Substitutions in a minibinder against a Flammeovirga PRC-barrel protein

The target was a PRC-barrel domain-containing protein from Flammeovirga.

Target sequence: MIRFIFVSIFLFTSYSNYAQSHTSFFDSCSIDSINGEEVYEIVDEPPEYPGGTGAFYKIIGKHIKISDKNKKMGYLKDYILFIIDPNGEIVYQCSIDGTTLPLEYLEKWKPGVMKGKKVYVKMVLPIKIKLG

Starting binder sequence: NSEKELQRKIKESLKENEKMIKVLKELAKDPEKLTMVIQIFQKLLNKTFLMEMYAPDNKDLKKMEKKLEKLRDKYEKKKKQ

This is the structural model for those sequences.
Amino acid sequence: MIRFIFVSIFLFTSYSNYAQSHTSFFDSCSIDSINGEEVYEIVDEPPEYPGGTGAFYKIIGKHIKISDKNKKMGYLKDYILFIIDPNGEIVYQCSIDGTTLPLEYLEKWKPGVMKGKKVYVKMVLPIKIKLG
Amino acid sequence: NSEKELQRKIKESLKENEKMIKVLKELAKDPEKLTMVIQIFQKLLNKTFLMEMYAPDNKDLKKMEKKLEKLRDKYEKKKKQ
């Protein structure tokens, strides 16, 4: 018998209390719906960038904007939440440190599929780029 | 205080990650569950990285991050076979 469902319920309760007192990122950036549609985290077929994750990282590394602060530090470190819609477009993004994805250089994603239907999917890009 | 509570929550999260890793390894024996398993490993990895943003000097978080990356990559390769 798999018990991770019960563990997930306890973790959710503990996490909610922690988030209320210590981190605003999940509260301010986390959205559960868009235009009345559910935003999924786990799907039958995950979204895929054309050419794979490596191709996506290559475009990000080439075109992401670097702040003066990051240039002084010699690196960019951020946590970017974004949502891919049923058409494969990024329709929402939010980050801890203000980094934005270079949307004009990105191709459409293959959208996520849940129960045969194209759906909104929440994605995360943890990013760490050494500069110069 | 808030720093002590953060460290306690990190320690608890690491323990729960170890429990979840054991469950995921058993589920991964079923090839039809690999897509779900990979996504859950990625979710655990994302949360671990987020905690590192708030606790950058925590060595246990860094160890967990590397462990989760290795496991995710292992099962991604297995799915492609």

Every verdict on binding here came from assessing the interface of a predicted structure, so structures and outcomes alike were computed, not measured.

The first mutant, Lys67Arg, left the modelled interface about as it was. Neither side chain, on the binder's third helix, kept contact with the target, and the starting design remained the baseline.

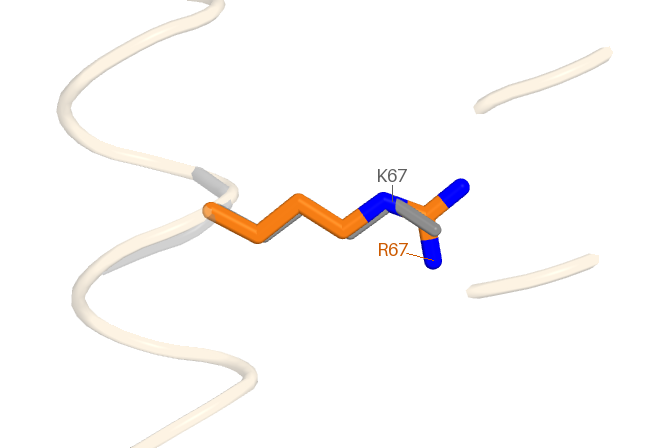
Lys67Arg, with no target residue near enough to draw; close-ups show old side chains in gray, new ones in orange and target residues in blue. Here and below, any dashes link polar atoms that lie close in one sampled model; the text goes by what most predictions agree on, which may be fewer bonds.

Val23Leu/Met53Leu/Tyr54Leu was strongly disfavored by the calculation. In the binder's second helix, Met53 had rested against the target's Lys77, Asp78 and Ile96, and Tyr54 had grazed its Phe25 and Ile96. Val23, in the first helix, had no lasting contact. The mutant could not be placed reliably, leaving the responsible substitution unknown.

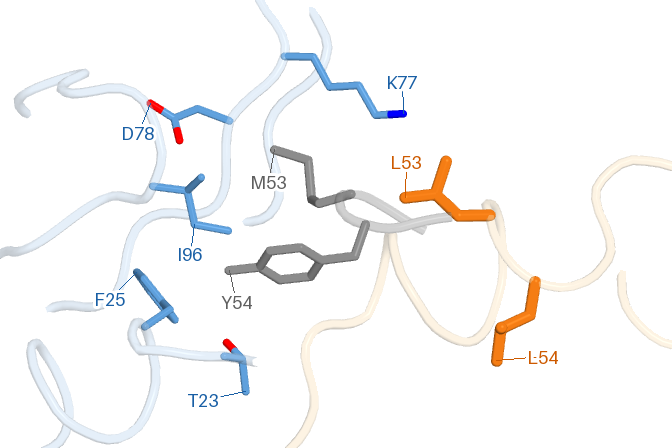
Met53Leu and Tyr54Leu laid onto the earlier pose, near the target's Phe25, Lys77, Asp78 and Ile96.

Leu6Gln/Glu16Lys/Asn46Lys was predicted to bind much more weakly. Leu6 had touched the target's Tyr18, Glu16 had no regular partner, and Asn46 had sat against the target's Tyr79 and Val124, with a backbone hydrogen bond to the tyrosine. A long, charged lysine may have fitted poorly there, but no trustworthy pose emerged to test that idea.

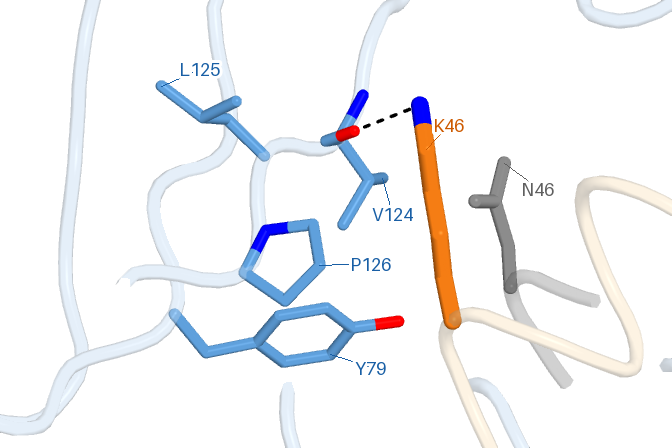
Asn46Lys beside the target's Tyr79, Val124 and Pro126.

Lys9Arg made no appreciable difference in silico. The arginine kept the positive charge and only brushed the target's Thr23, where the lysine had made no lasting contact.

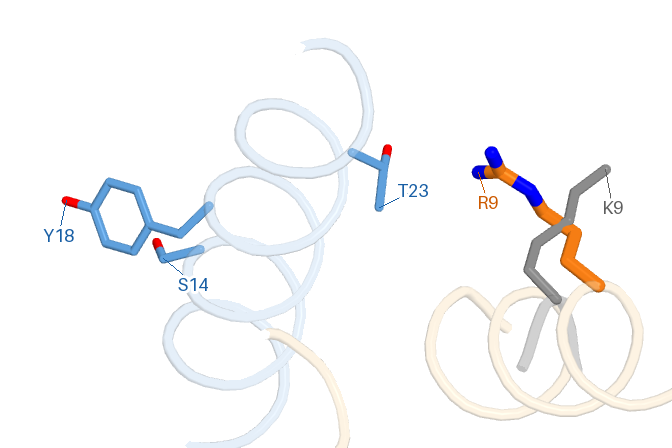
Lys9Arg with the target's Ser14, Tyr18 and Thr23.

With Met20Ile/Phe49Trp/Glu52Ile, the modelled interface deteriorated sharply. Phe49 had lain against the target's Lys77, Tyr79 and Pro126, Glu52 had skimmed that same lysine, and Met20 had no regular partner. Tryptophan may have been too bulky, although the mutant's placement was uncertain and the other substitutions could equally have been responsible.

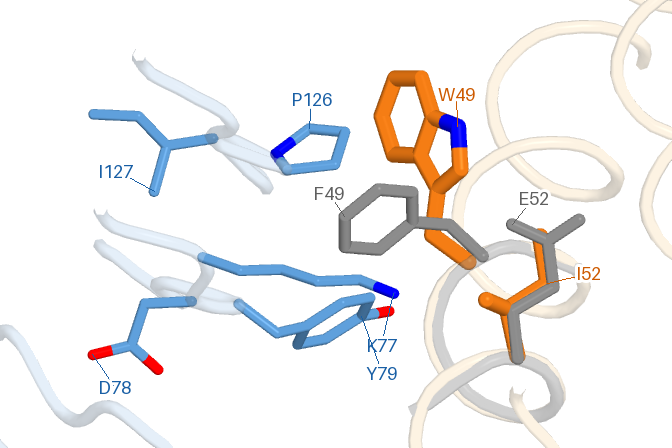
Phe49Trp and Glu52Ile laid onto the earlier pose, near the target's Lys77, Tyr79 and Pro126.

Leu27Gly/Met36Lys/Met53Leu was favored by the calculation and became the baseline. Met36 had only grazed the target's Ile42, whereas Lys36 leaned on it and formed a salt bridge with the target's Asp44. Lysine suits such a site, with a hydrocarbon stem for packing and a charged tip for pairing. Leu53 kept only the target's Lys77, which Phe49 lost, and position 27 made no lasting contact before or after.

The binder also shifted, bringing its Lys9, Glu16 and Met20 against the target's Phe25, His22 and Tyr15, respectively. No single substitution could be credited, but Met53Leu was evidently compatible with a favorable prediction.

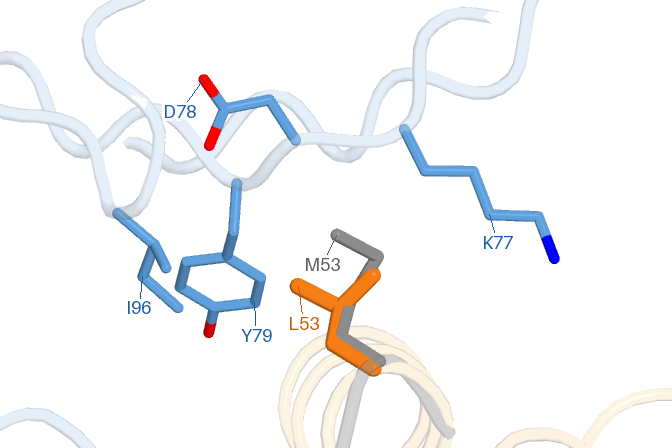
Met53Leu, with the old binder laid onto the new pose, beside the target's Lys77, Asp78, Tyr79 and Ile96.

Glu16Asp performed about like this new baseline in silico. The shorter acid gave up glutamate's contacts with the target's Tyr18 and His22, and the binder's Lys9 left the target's Phe25, suggesting that these contacts contributed little.

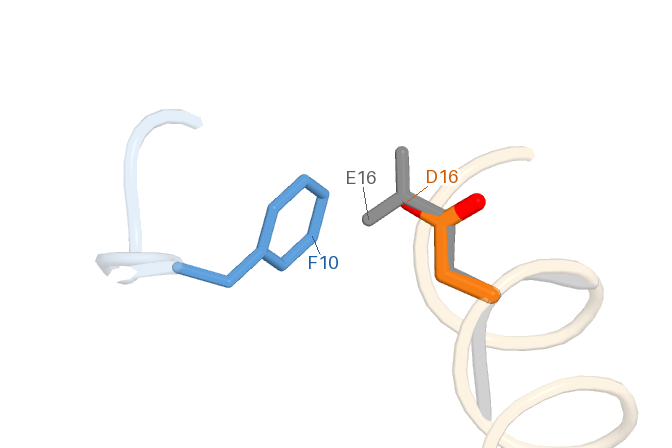
Glu16Asp, with the old binder laid onto the new pose, and the target's Phe10.

Ser13Asp/Ile40Leu/Asn46Asp was computed to be unfavorable. Asp13 kept serine's hydrogen bond to the target's His22, and Asp46 stayed against the target's Tyr79 and Val124. Leu40 retained the target's Tyr15 and Ile42 but lost its Leu11. The cost might have come from altered packing or from placing a charge against hydrophobic neighbors; such similar contacts did not settle it.

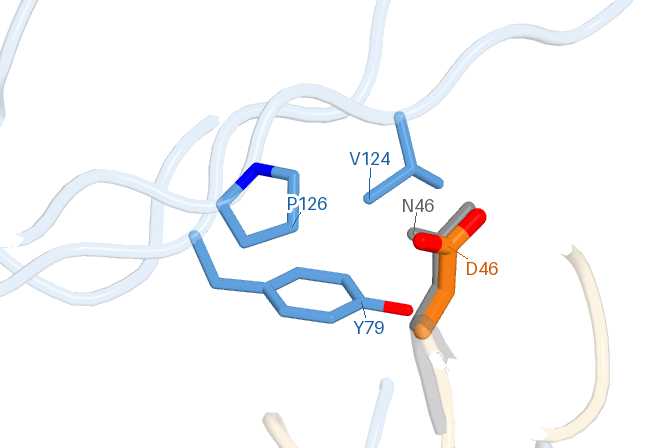
Asn46Asp beside the target's Tyr79, Val124 and Pro126.

Glu26Arg was computed to be roughly neutral. Neither residue engaged the target. The pose shifted, and the binder's Leu6 and Lys9 left the target's Phe25 while Glu16 left its His22, all without evident cost.

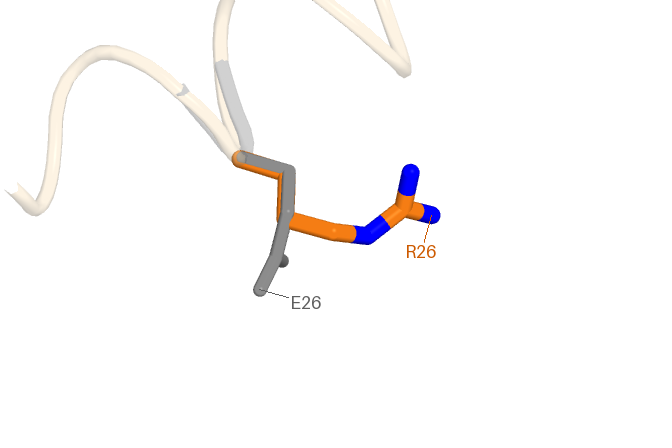
Glu26Arg, with the old binder laid onto the new pose and no target residue near enough to draw.

Phe49Ile/Leu50Phe/Leu53Phe left predicted binding essentially unchanged. Ile49 kept the target's Pro126 and exchanged its Lys128 for Tyr79. Phe50 added the target's His22 to leucine's partners, Phe25, Phe26, Tyr79 and Ile96, while Phe53 reached beyond the target's Lys77 to Asp78, Tyr79 and Ile96. The pose moved and some first-helix contacts disappeared. This patch apparently accepted different hydrophobic shapes without rewarding the extra contacts overall.

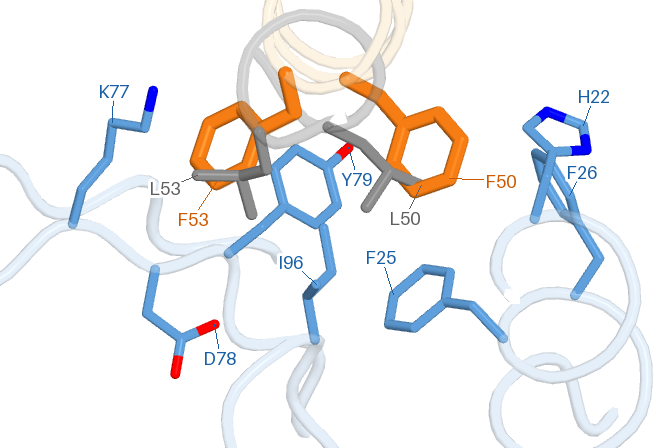
Leu50Phe and Leu53Phe among the target's Phe25, Phe26, Lys77, Tyr79 and Ile96.

Lys47Arg was neither favored nor disfavored by the calculation. Lysine had hydrogen-bonded to the target backbone at Ala19. Arginine bonded to the backbone at His22 instead and lay against that residue and the target's Tyr18, apparently an even trade.

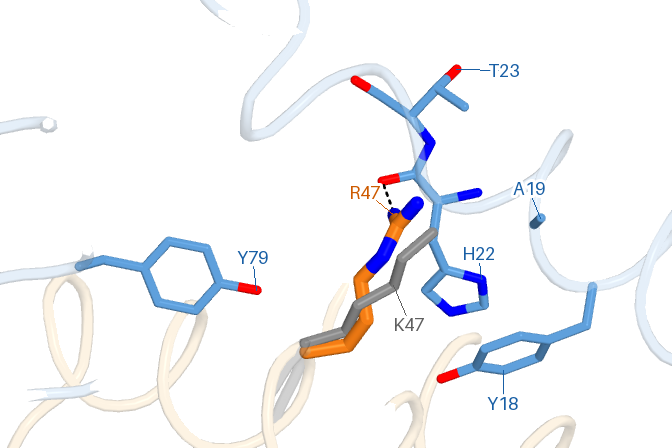
Lys47Arg with the target's Tyr18, Ala19 and His22.

Asn17Gln/Ile40Phe/Leu50Gln underperformed in silico. Gln17 lost asparagine's hydrogen bond to the target's Tyr18, and Phe40 kept the target's Ile42 but not its Leu11 or Tyr15. Gln50 gained a hydrogen bond to the target backbone at Phe26, yet lost the neighboring Phe25. A polar amide plausibly suited that aromatic patch less well than leucine, though any of the three substitutions could have contributed.

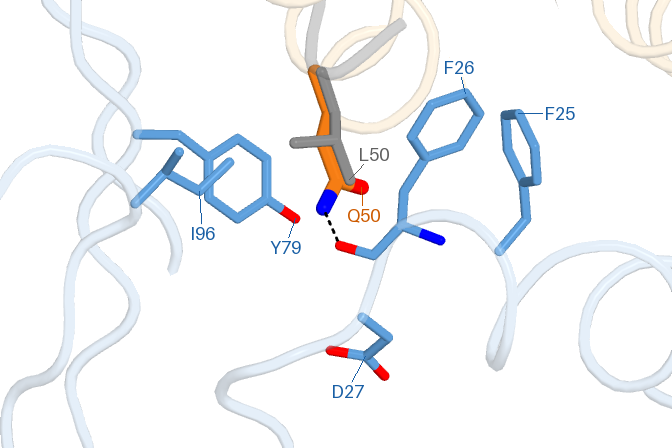
Leu50Gln among the target's Phe25, Phe26, Tyr79 and Ile96.

Glu3Lys was predicted to bind much more tightly and became the baseline. Neither residue, near the binder's amino terminus, held any contact with the target. Elsewhere, Leu6 and Lys9 gained the target's Phe26, and Phe49 regained its Lys77, while contacts with the target's His22 and Lys128, and that of Asn46 with its Tyr79, were lost. The charge reversal may have acted indirectly, but the contacts did not explain so large a gain.

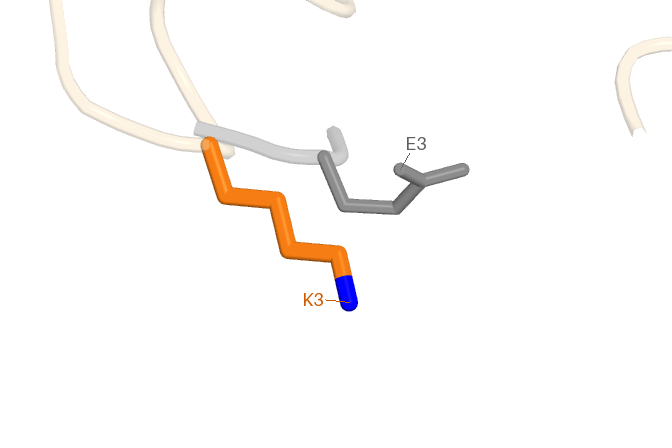
Glu3Lys, with no target residue near enough to draw.

Val23Ile caused the modelled interface to deteriorate severely. In the current baseline, valine nestled against Phe12 and Tyr15 on a target helix, whereas isoleucine merely brushed the target's Leu11. The binder shifted, and its Leu6 and Lys9 lost the target's Phe26. The site seemed to have little room for an extra carbon, which would also fit the earlier result with the mutant containing Val23Leu.

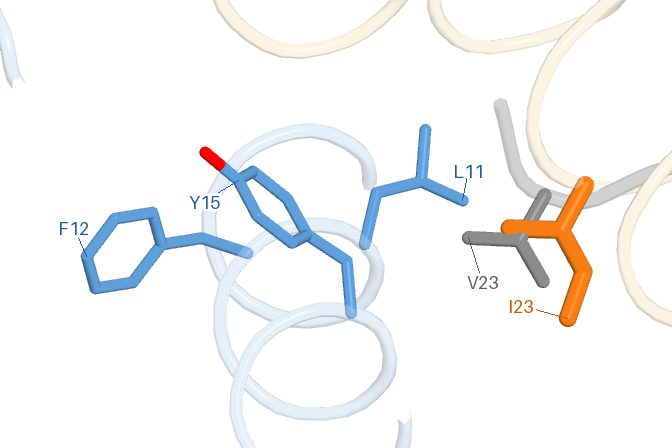
Val23Ile beside the target's Leu11, Phe12 and Tyr15.

Ile40Val was computed to be highly unfavorable. Isoleucine had spanned the target's Phe12, Ser16 and Ile42; valine touched only its Tyr15. The pose moved, separating the binder's Lys9 from the target's Phe26 and Phe49 from its Lys77. Since leucine and phenylalanine here had also appeared in disfavored mutants, isoleucine's particular shape probably mattered beyond hydrophobicity alone.

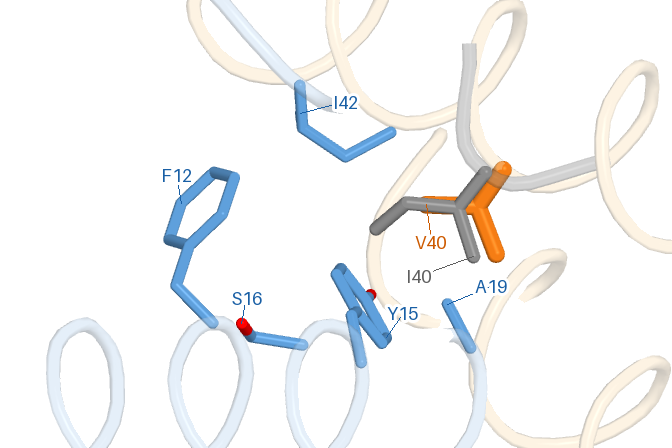
Ile40Val among the target's Phe12, Tyr15, Ser16 and Ile42.

Gly27Leu, which restored the original residue, was predicted to bind more weakly. Glycine had scarcely reached the target's Phe12, while leucine pressed against it, and the binder's Leu53 lost the target's Asp78. Having no side chain may have let the aromatic ring settle better among the surrounding binder residues. This reversal isolated a benefit of glycine, at least in this background.

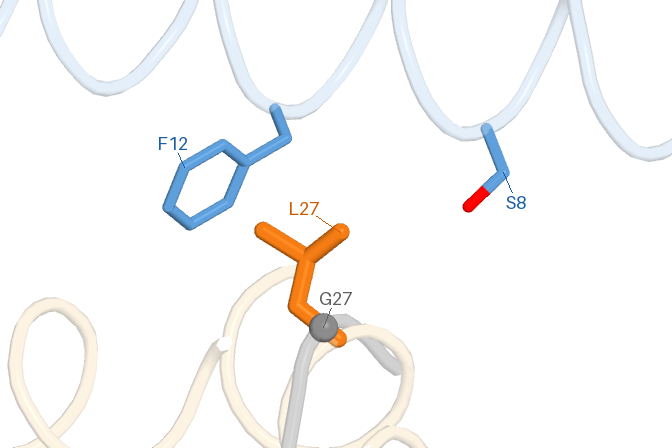
Gly27Leu beside the target's Ser8 and Phe12.

Glu16Ala matched the baseline fairly closely in silico. Glutamate no longer had a regular partner, whereas alanine touched the target's Tyr18 and His22. The binder's Asn17 gained a hydrogen bond to that tyrosine, and Lys43 lost its salt bridge with the target's Glu41, for no clear net effect.

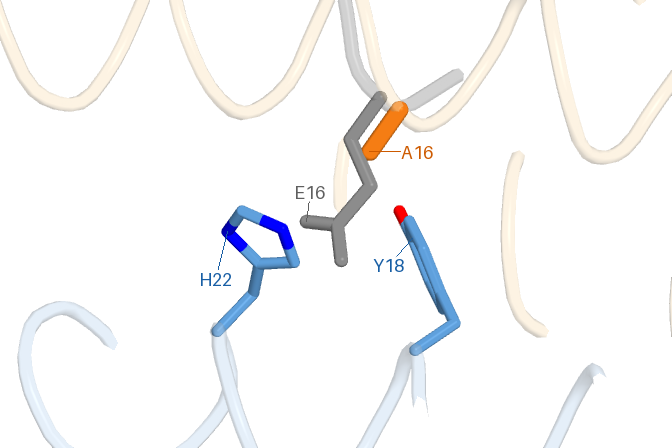
Glu16Ala with the target's Tyr18 and His22.

Lys43Val brought no real change in predicted binding. Valine still touched the target's Glu41, but gave up the salt bridge to it and a hydrogen bond to the target backbone at Ala19. Those bonds were either dispensable or offset by new contacts from the binder's Asn17 and Met20 to the target's Tyr18.

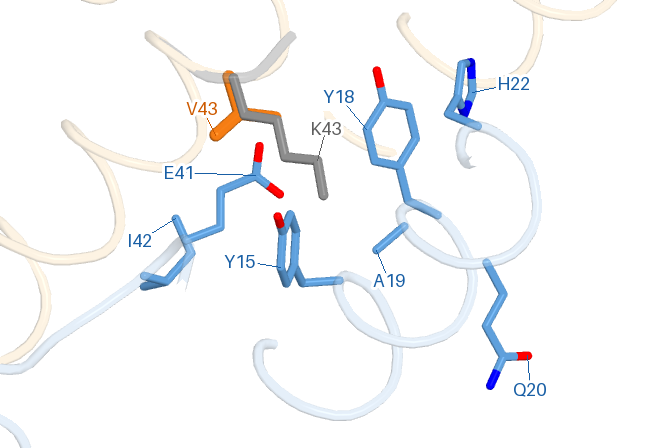
Lys43Val with the target's Tyr18, Ala19 and Glu41.

The best design overall therefore carried Glu3Lys/Leu27Gly/Met36Lys/Met53Leu. It greatly outperformed the starting binder in silico, and its interface was predicted with confidence.

Final binder sequence: NSKKELQRKIKESLKENEKMIKVLKEGAKDPEKLTKVIQIFQKLLNKTFLMELYAPDNKDLKKMEKKLEKLRDKYEKKKKQ

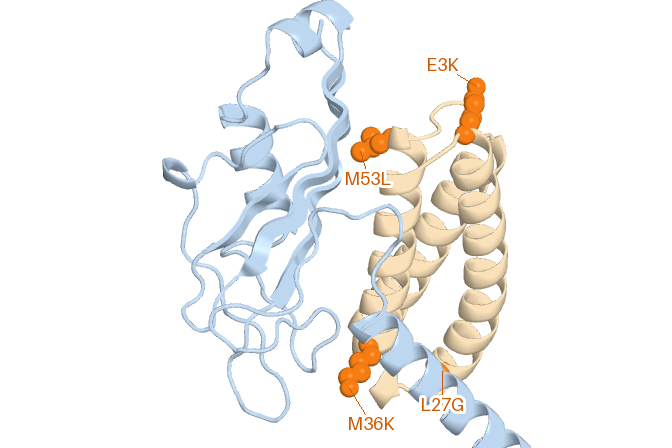
The final complex, with the target in pale blue, the binder in pale orange and side chains that differ from the start as orange spheres.

Taken together, the predictions favored a precise fit around the target's Phe12 and Tyr15, with valine at binder position 23, isoleucine at 40 and glycine at 27. They also favored lysine at 3, for reasons the contacts left open. Nearby, the best design paired Lys36 with the target's Asp44 and kept Gln39 hydrogen-bonded to the target backbone at Val43, although neither was tested alone.

Binder positions 49, 50 and 53 covered the target's Phe26, Lys77, Tyr79, Ile96 and Pro126, where hydrophobic side chains of several shapes were accepted. Positions 9, 16, 26, 43, 47 and 67 tolerated the single substitutions tried. The calculations argued against enlarging residues 23 or 27 or shrinking residue 40 and, less certainly because other substitutions came along, against a charge at 46, tryptophan at 49 or a polar residue at 50.